# Designing a Minibinder for a GNAT Acetyltransferase

The target is a GNAT family acetyltransferase from *Enterococcus cecorum*.

Target sequence: MTVTEEELLAQGYRKYTGEKVDIYYNRNICEHVSNCVRGNPQVFEVGRKPWILSDNGEAQEVMRVVNTCTTGALKYVYKGENEMEFRLEENRFALLDGDKEIGEMTWSLGDSQIMIIDHTFVDPGYRGQGLAEQLVAHGVAFAREHHYQVIPLCPFAKKEFSQKSEYQDVLRK

Starting binder sequence: GEEDELDLDDFDEEDIDEMFDLIISVIRYNDYKVDERLIKRIEQFLKVLLKKKMKHPPNSEKAKKYDKYYKELKSMLKKVKSQ

Co-folded model of the target and the binder:
């Protein structure tokens, strides 16, 4: 659940900046601060200034606690280094969110000129962000760099090659 | 702890309004049953309210506002301590 900072400030939210997570609080719609204080009292402590210190908790836990707010008085914007890394490995791109592997694309080499994309996966919790499309895009860039012709064997890659004219330069005909 | 002491010079008007609202909300939500840590923070905030009140002319709207905050919070704290 993310909205732009500009929209939040216009609605009367006050920003509490963190290194990875900014937290926004609207005192005009707040009914219960106790959920967040109980959820993480190091991050949310009434009587402290500032009373919200996002960096006193792990980013994922902070976001989870904010999501328990049913009135919408608390919002967050995640801005941690998005370490969505597409790491090239032997015949594989690993997709990493920081230290956590959340996806991959694999291939086999048929001969020195053929690259068979045989598997594409993204963790269901990360779907809907275009990450599988980006995995295929990295595969295409890799094929261009090494002068491979691609056979998109896995269903997702086959669909991407059927829909994107820009991938046709590396498609094995 | 002691490193958490409020810096009385860092409070602008929005900070005062926000902290007052937060403290009142917590006290009421918990039916005046709050722990010693929050009691200490309320006592520190009462000092901030007095200093902010005295920064303005005695009959100014801001001095009256901070005086009302002080009196209300002092009354609530008295009830907290009587439980």
């Amino acid at each position: 659940m993310t909205v732009t900072e500009e929209e939040l400030l216009a609605q009367g939210y006050r920003k509490y900046t963190g290194e990875k997570v900014d937290i926004y609080y609207n005192r005009n719609i707040c009914e219960h601060v106790s959920n967040c204080v109980r959820g993480n009292p190091q991050v949310f402590e009434v009587g402290r200034k500032p009373w919200i210190l996002s960096d006193n908790g792990e980013a994922q836990e902070v976001m989870r606690v904010v999501n328990t707010c049913t009135t919408g008085a608390l919002k967050y914007v995640y801005k941690g280094e998005n370490e969505m890394e597409f790491r090239l490995e032997e015949n594989r791109f690993a997709l990493l969110d920081g230290d956590k592997e959340i996806g991959e694309m694999t291939w086999s080499l048929g001969d020195s000129q053929i690259m068979i994309i045989d598997h594409t996966f993204v963790d269901p919790g990360y779907r809907g962000q275009g990450l599988a499309e980006q995995l295929v895009a990295h595969g295409v860039a890799f094929a261009r760099e090494h002068h491979y012709q691609v056979i998109p064997l896995c269903p997702f890659a086959k669909k991407e090659f059927s829909q994107k004219s820009e991938y046709q330069d590396v498609l094995r005909k | 702890g002691e490193e958490d002491e409020l810096d009385l010079d860092d409070f602008d008007e929005e900070d005062i309004d926000e902290m007052f609202d937060l403290i009142i909300s917590v006290i009421r939500y918990n039916d005046y049953k709050v722990d010693e840590r929050l009691i200490k923070r309320i006592e520190q905030f009462l000092k901030v309210l007095l200093k902010k009140k005295m920064k303005h002319p005695p009959n100014s709207e801001k001095a009256k506002k901070y005086d009302k905050y002080y009196k209300e919070l002092k009354s609530m704290l008295k009830k907290v301590k009587s439980q």

Every structure and binding outcome described here was predicted by computation from modeled complexes of the two proteins; none was measured.

## The target-facing side of helix 1

The first design carried E18→L + D21→Y, both in helix 1 of the binder, and its predicted affinity for the target was lower than that of the starting design. Before the change, binder E18 formed a salt bridge with target R14 and a hydrogen bond to target Y16, and lay against target Y25 and R27. Binder D21 formed a salt bridge with R27. The variant could not be placed reliably, so its new contacts are unknown. Losing two negative charges opposite two arginines probably contributed. The starting design remained the working design.

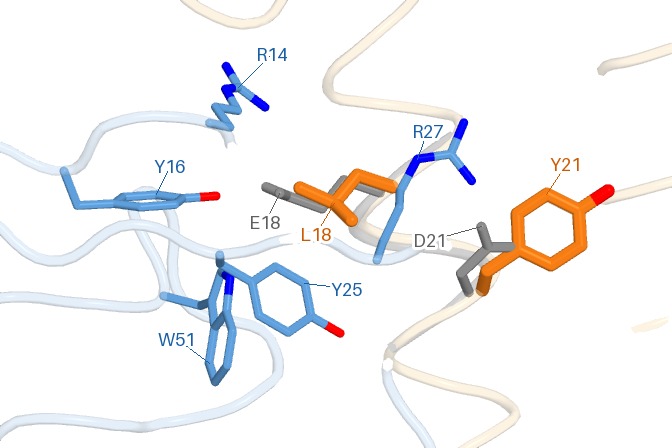
Close-up of E18→L + D21→Y, with the variant laid onto the earlier design's pose: old side chains gray, new ones orange, and target residues R14, Y16, Y25, R27 and W51 blue. Only one of the repeated predictions is pictured each time, with dashes for its possible hydrogen bonds; the discussion ignores those that don't recur across predictions.

Introducing V26→Y into helix 1 was predicted to increase the binder's affinity for the target. Both the old valine and the new tyrosine packed against target V46. Nearby, binder M19 gained a contact with target K49 and S25 one with target H32, while L22 lost its contact with V46. The larger, aromatic side chain may simply cover more of the nonpolar surface around V46. This mutation was kept, giving a new working design.

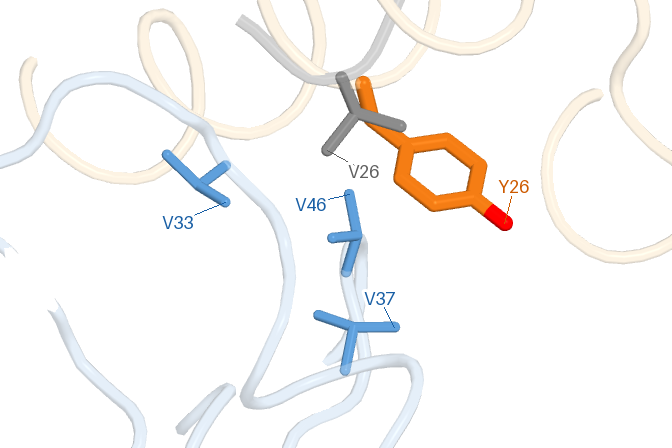
Close-up of V26→Y with target residues V33, V37 and V46.

The next design combined E18→D + L22→V in helix 1 with R41→Y in helix 2. With these mutations made, recognition of the target was predicted to deteriorate sharply. E18 had its contacts with R14, Y16, Y25 and R27, and now also touched target W51. L22 packed against Y25 and W51, and R41 paired with target E45 while resting on target G47 and R48. No dependable model of the new contacts emerged. Aspartate keeps the charge of glutamate but is shorter, and valine is smaller than leucine, so lost reach and bulk may both have mattered. The three effects cannot be separated, and the working design stood.

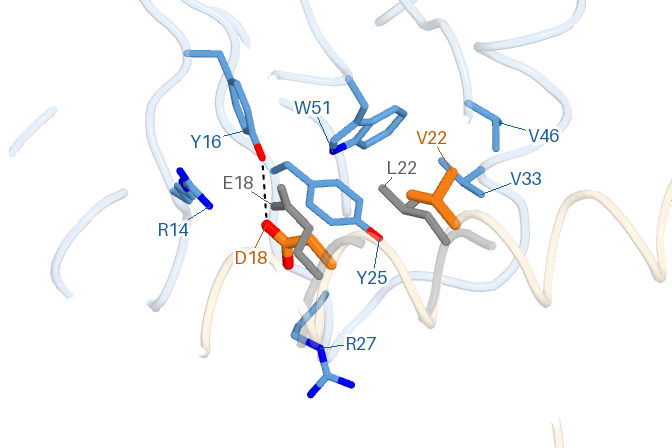
Close-up of E18→D + L22→V with target residues R14, Y16, Y25, R27, V33, V46 and W51.

A variant with E18→I + S25→Q in helix 1 and R37→M in helix 2 had a predicted target affinity similar to that of the working design. I18 kept the packing against Y25, R27 and W51 but lost the salt bridge to R14 and the hydrogen bond to Y16. Q25 still lay against H32, as S25 had. M37 made no lasting contact, whereas R37 had paired with E45. Binder Y29 also lost its contact with target S34. Binder E14, however, gained a salt bridge with R14, which may have partly replaced the charge lost at position 18. The variant was not carried forward.

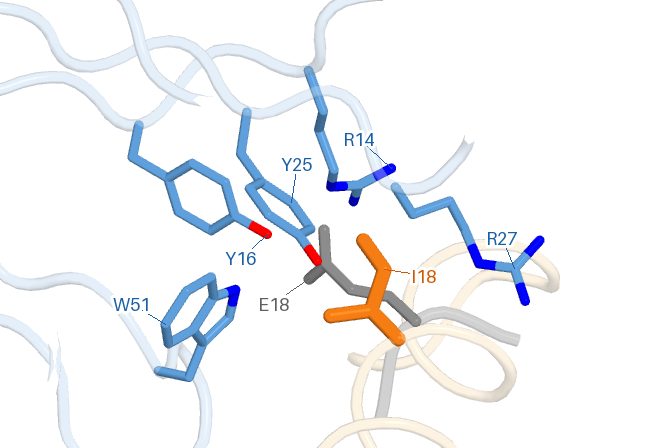
Close-up of E18→I with target residues R14, Y16, Y25, R27 and W51.

Introducing Y29→F, farther along helix 1, was predicted to leave the binder's affinity for the target essentially unchanged. Y29 had packed against target V33 and S34 and formed a hydrogen bond to target R38; F29 packed only against S34. The hydrogen bond was lost with the hydroxyl group, but the aromatic ring remained, which may be why little changed. The working design kept its tyrosine.

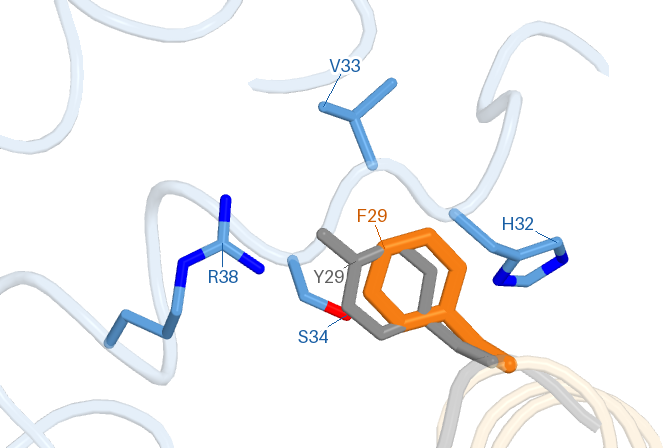
Close-up of Y29→F with target residues H32, V33, S34 and R38.

## D15 and the helix 2 arginine

With D15→N in helix 1 and R41→F in helix 2, recognition of the target was predicted to deteriorate greatly. D15 had formed salt bridges with both R14 and K49 of the target and packed against K49. R41 had paired with E45 and lain against G47 and R48. The variant's own contacts could not be modeled with any certainty. Each mutation removed a charge that faced an opposite charge, a plausible source of the loss, though the pair does not show which mattered more. The working design was unchanged.

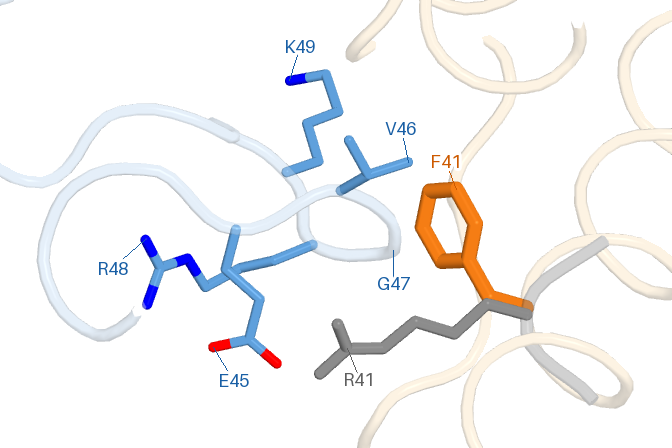
Close-up of R41→F with target residues E45, V46, G47, R48 and K49.

The variant D15→N + E18→D, with both changes in helix 1, had a much lower predicted affinity for the target than the working design. The first mutation removed the negative charge that had paired with R14 and K49. The second kept a negative charge but shortened the side chain that had reached R14, Y16, Y25, R27 and W51. The resulting interface was again too uncertain to describe. Weaker pairing with the target's basic residues is the likeliest common thread, but neither mutation was tested alone. The working design stayed in place.

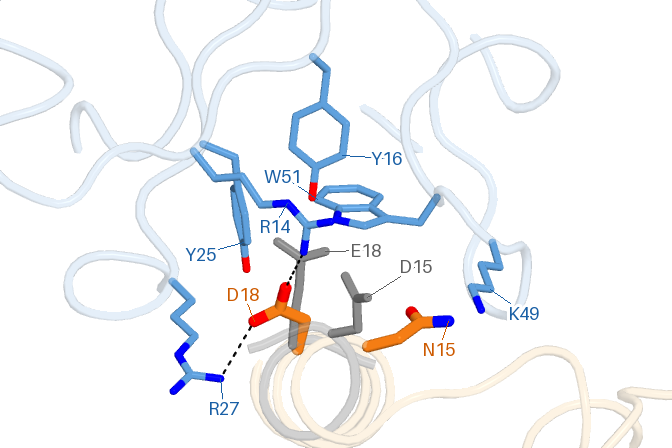
Close-up of D15→N + E18→D with target residues R14, Y16, Y25, R27, K49 and W51.

Introducing D12→L, in the loop before helix 1, together with D15→Q and R41→Q was predicted to decrease the binder's affinity for the target by a large margin. D12 had made only marginal contact with R14, while D15 and R41 held the salt bridges already described. No reliable contacts could be assigned to the new side chains. Glutamine is polar but uncharged, so it cannot replace either salt bridge, which may explain part of the drop. The working design was retained.

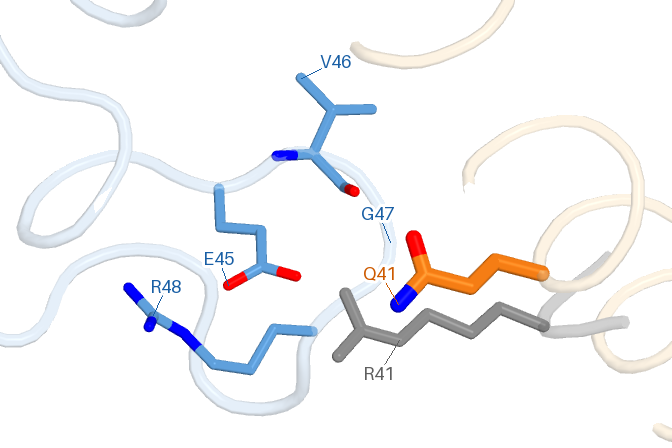
Close-up of R41→Q with target residues E45, V46, G47 and R48.

## The middle of helix 1

The next design joined D12→T in the loop to I23→F + S25→G in helix 1, and recognition of the target was predicted to improve. I23 had only grazed target V46; F23 packed against both V46 and G47. T12 made no lasting contact, and G25 kept just a trace of the contact S25 had made with H32. Binder R41 gained a hydrogen bond to the backbone of V46, while M19 lost its contact with K49 and Y29 its contact with S34. The larger aromatic side chain at position 23 is a reasonable candidate for the gain, but the three mutations were not separated. All three entered the working design.

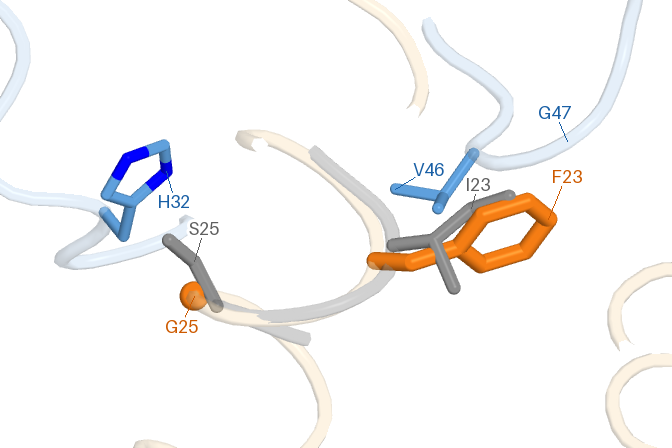
Close-up of I23→F + S25→G with target residues H32, V46 and G47.

A variant with D10→H in the loop and E18→K in helix 1 had a much lower predicted affinity for the target than the working design. The backbone of D10 had formed a hydrogen bond to K49, and E18 had kept its contacts with R14, Y16, Y25, R27 and W51. The new arrangement could not be modeled confidently. Lysine places a positive charge where the target already presents R14 and R27, so repulsion is a likely contributor. The variant was set aside.

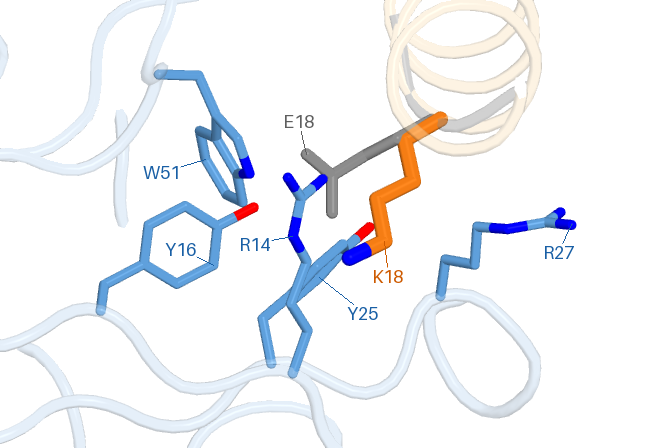
Close-up of E18→K, with the variant laid onto the earlier design's pose, and target residues R14, Y16, Y25, R27 and W51.

Introducing Y29→F again, now into the updated working design, was predicted to leave the binder's affinity for the target about the same. Y29 had formed a hydrogen bond to the backbone of V33 and packed against V33 and R38; F29 packed against H32 and V33. As before, keeping the aromatic ring may have offset the loss of the hydroxyl group. The working design was not altered.

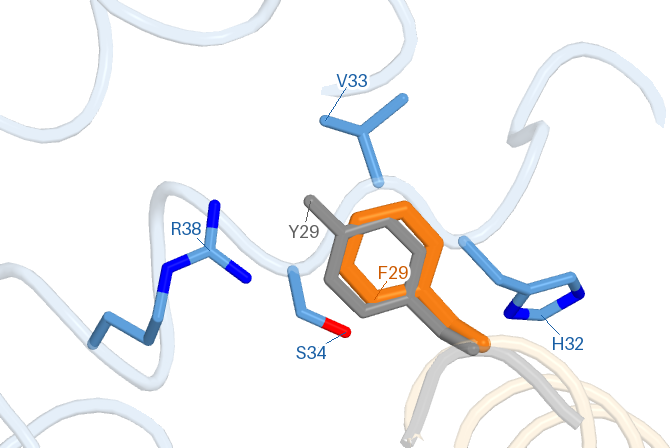
Close-up of Y29→F in the updated design with target residues H32, V33, S34 and R38.

## Helix 2 and the end of helix 1

With R41→S made alone in helix 2, recognition of the target was predicted to continue nearly unaltered. R41 had formed a salt bridge with E45 and a hydrogen bond to the backbone of V46, and had packed against E45 and G47. S41 kept only a hydrogen bond, to the backbone of G47, and E18 lost its packing against R27. Serine's remaining polar contact may have softened the loss. The working design kept R41.

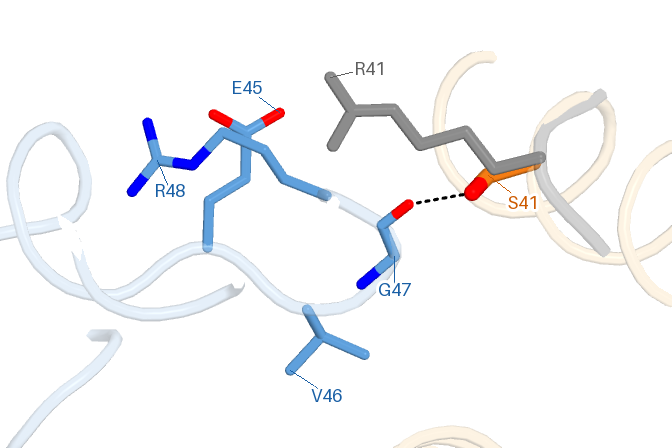
Close-up of R41→S with target residues E45, V46, G47 and R48.

The variant Y29→F + I42→L, with one change in each helix, had a higher predicted affinity for the target than the working design. F29 packed against H32 and V33, as it had when tested alone. Position 42 touched the target neither before nor after. Elsewhere, Y26 gained a contact with target V37, R37 one with E45 and R41 one with R48; E18 lost W51, and R41 lost its hydrogen bond to V46. Since Y29→F alone had changed little, the gain points to I42→L or to the pair acting together, but the contacts do not show how. Both mutations were carried forward.

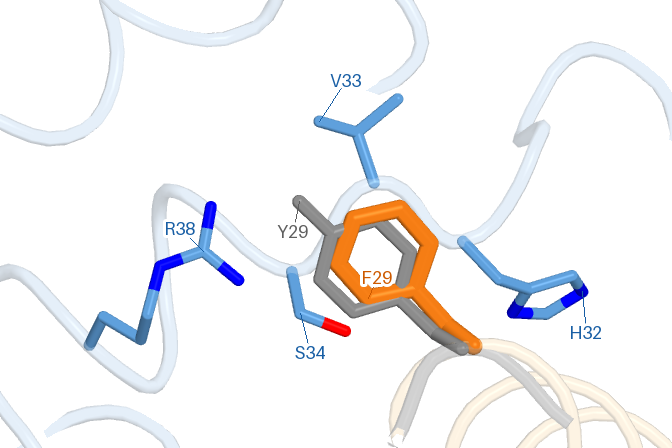
Close-up of Y29→F, from the design that also carries I42→L, with target residues H32, V33, S34 and R38.

## The acidic stretch and the N-terminal loop

Introducing E18→R + D21→Q into helix 1 was predicted to decrease the binder's affinity for the target greatly. R18 still lay against Y25 and R27, but it now sat close to R14, which carries the same charge. Q21 replaced the salt bridge to R27 with hydrogen bonds to that residue. Binder D17 lost its own salt bridge with R27, although E14 gained one. Repulsion between R18 and R14 probably contributed. The working design was kept.

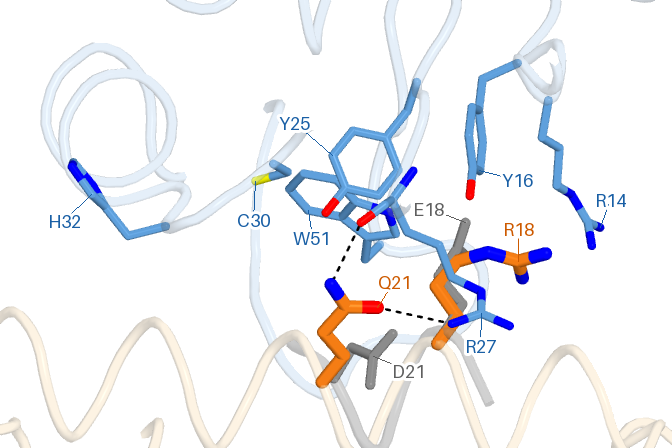
Close-up of E18→R + D21→Q with target residues R14, Y16, Y25, R27, C30, H32 and W51.

With L6→I in the N-terminal loop and E18→Q in helix 1, recognition of the target was predicted to deteriorate markedly. L6 had made only slight contact with G47 and K49, and I6 made none that lasted. Q18 kept the hydrogen bond to Y16 and the packing against Y25 and R27 but lost the salt bridge with R14, and E14 no longer packed against R14. The missing charge may be the main cost, since most other contacts at position 18 survived. The working design stood.

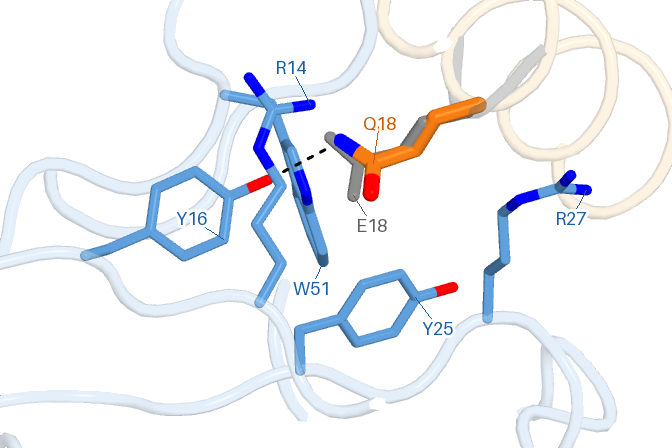
Close-up of E18→Q with target residues R14, Y16, Y25, R27 and W51.

The variant E3→P + D7→N, with both changes in the N-terminal loop, had a higher predicted affinity for the target than the working design. None of the old or new side chains made a lasting contact with the target, so the contacts do not explain the gain, nor do they show which mutation mattered. Both were adopted.

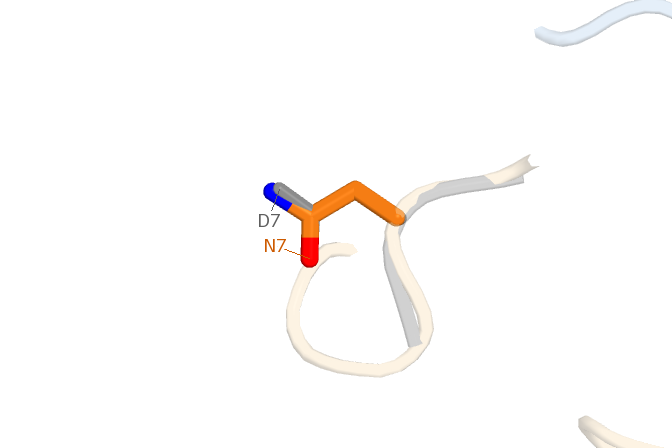
Close-up of D7→N, where no target residue is close enough to be drawn.

That last working design was the best overall, with a predicted affinity far above that of the starting design. It carries E3→P, D7→N, D12→T, I23→F, S25→G, V26→Y, Y29→F and I42→L.

Final binder sequence: GEPDELNLDDFTEEDIDEMFDLFIGYIRFNDYKVDERLIKRLEQFLKVLLKKKMKHPPNSEKAKKYDKYYKELKSMLKKVKSQ

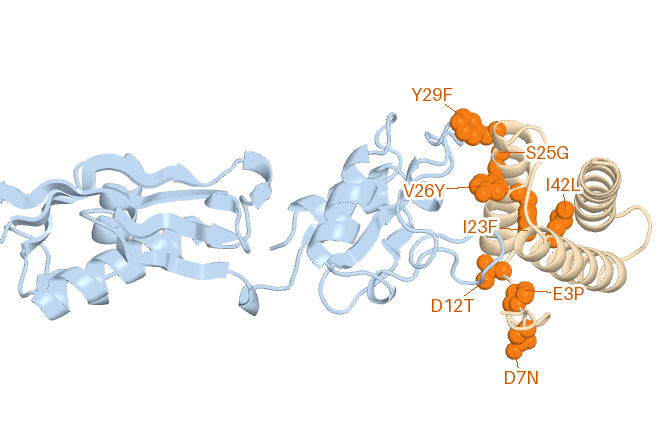
The whole final complex, with the target pale blue, the binder pale orange, and the side chains that differ from the start shown as orange spheres.

## What this target wants from a binder

The predictions favor an acidic face on helix 1, set against the target's R14, R27 and K49. Position 18 is best served by glutamate: aspartate, glutamine, leucine, lysine and arginine all appeared in weaker designs, always beside other mutations. Isoleucine appeared in a design that held level, so packing, perhaps helped by E14, may partly stand in for the charge. Aspartate is also favored at positions 15 and 21, though neither was changed alone.

Beside this acidic face, the target's V46 favors large nonpolar or aromatic side chains. Tyrosine at position 26 has the clearest support, having been tested alone; phenylalanine at 23 came with other changes. Position 29 appears to accept either tyrosine or phenylalanine.

On helix 2, R37 and R41 suit the target's acidic E45, but R41 seems replaceable, since serine alone cost little. The things to avoid are positive charge at position 18 and the loss of acidic side chains facing the target's basic residues. Finally, the gains seen with changes at positions 3, 7 and 42 suggest that residues away from the interface deserve testing too, even where contacts offer no explanation.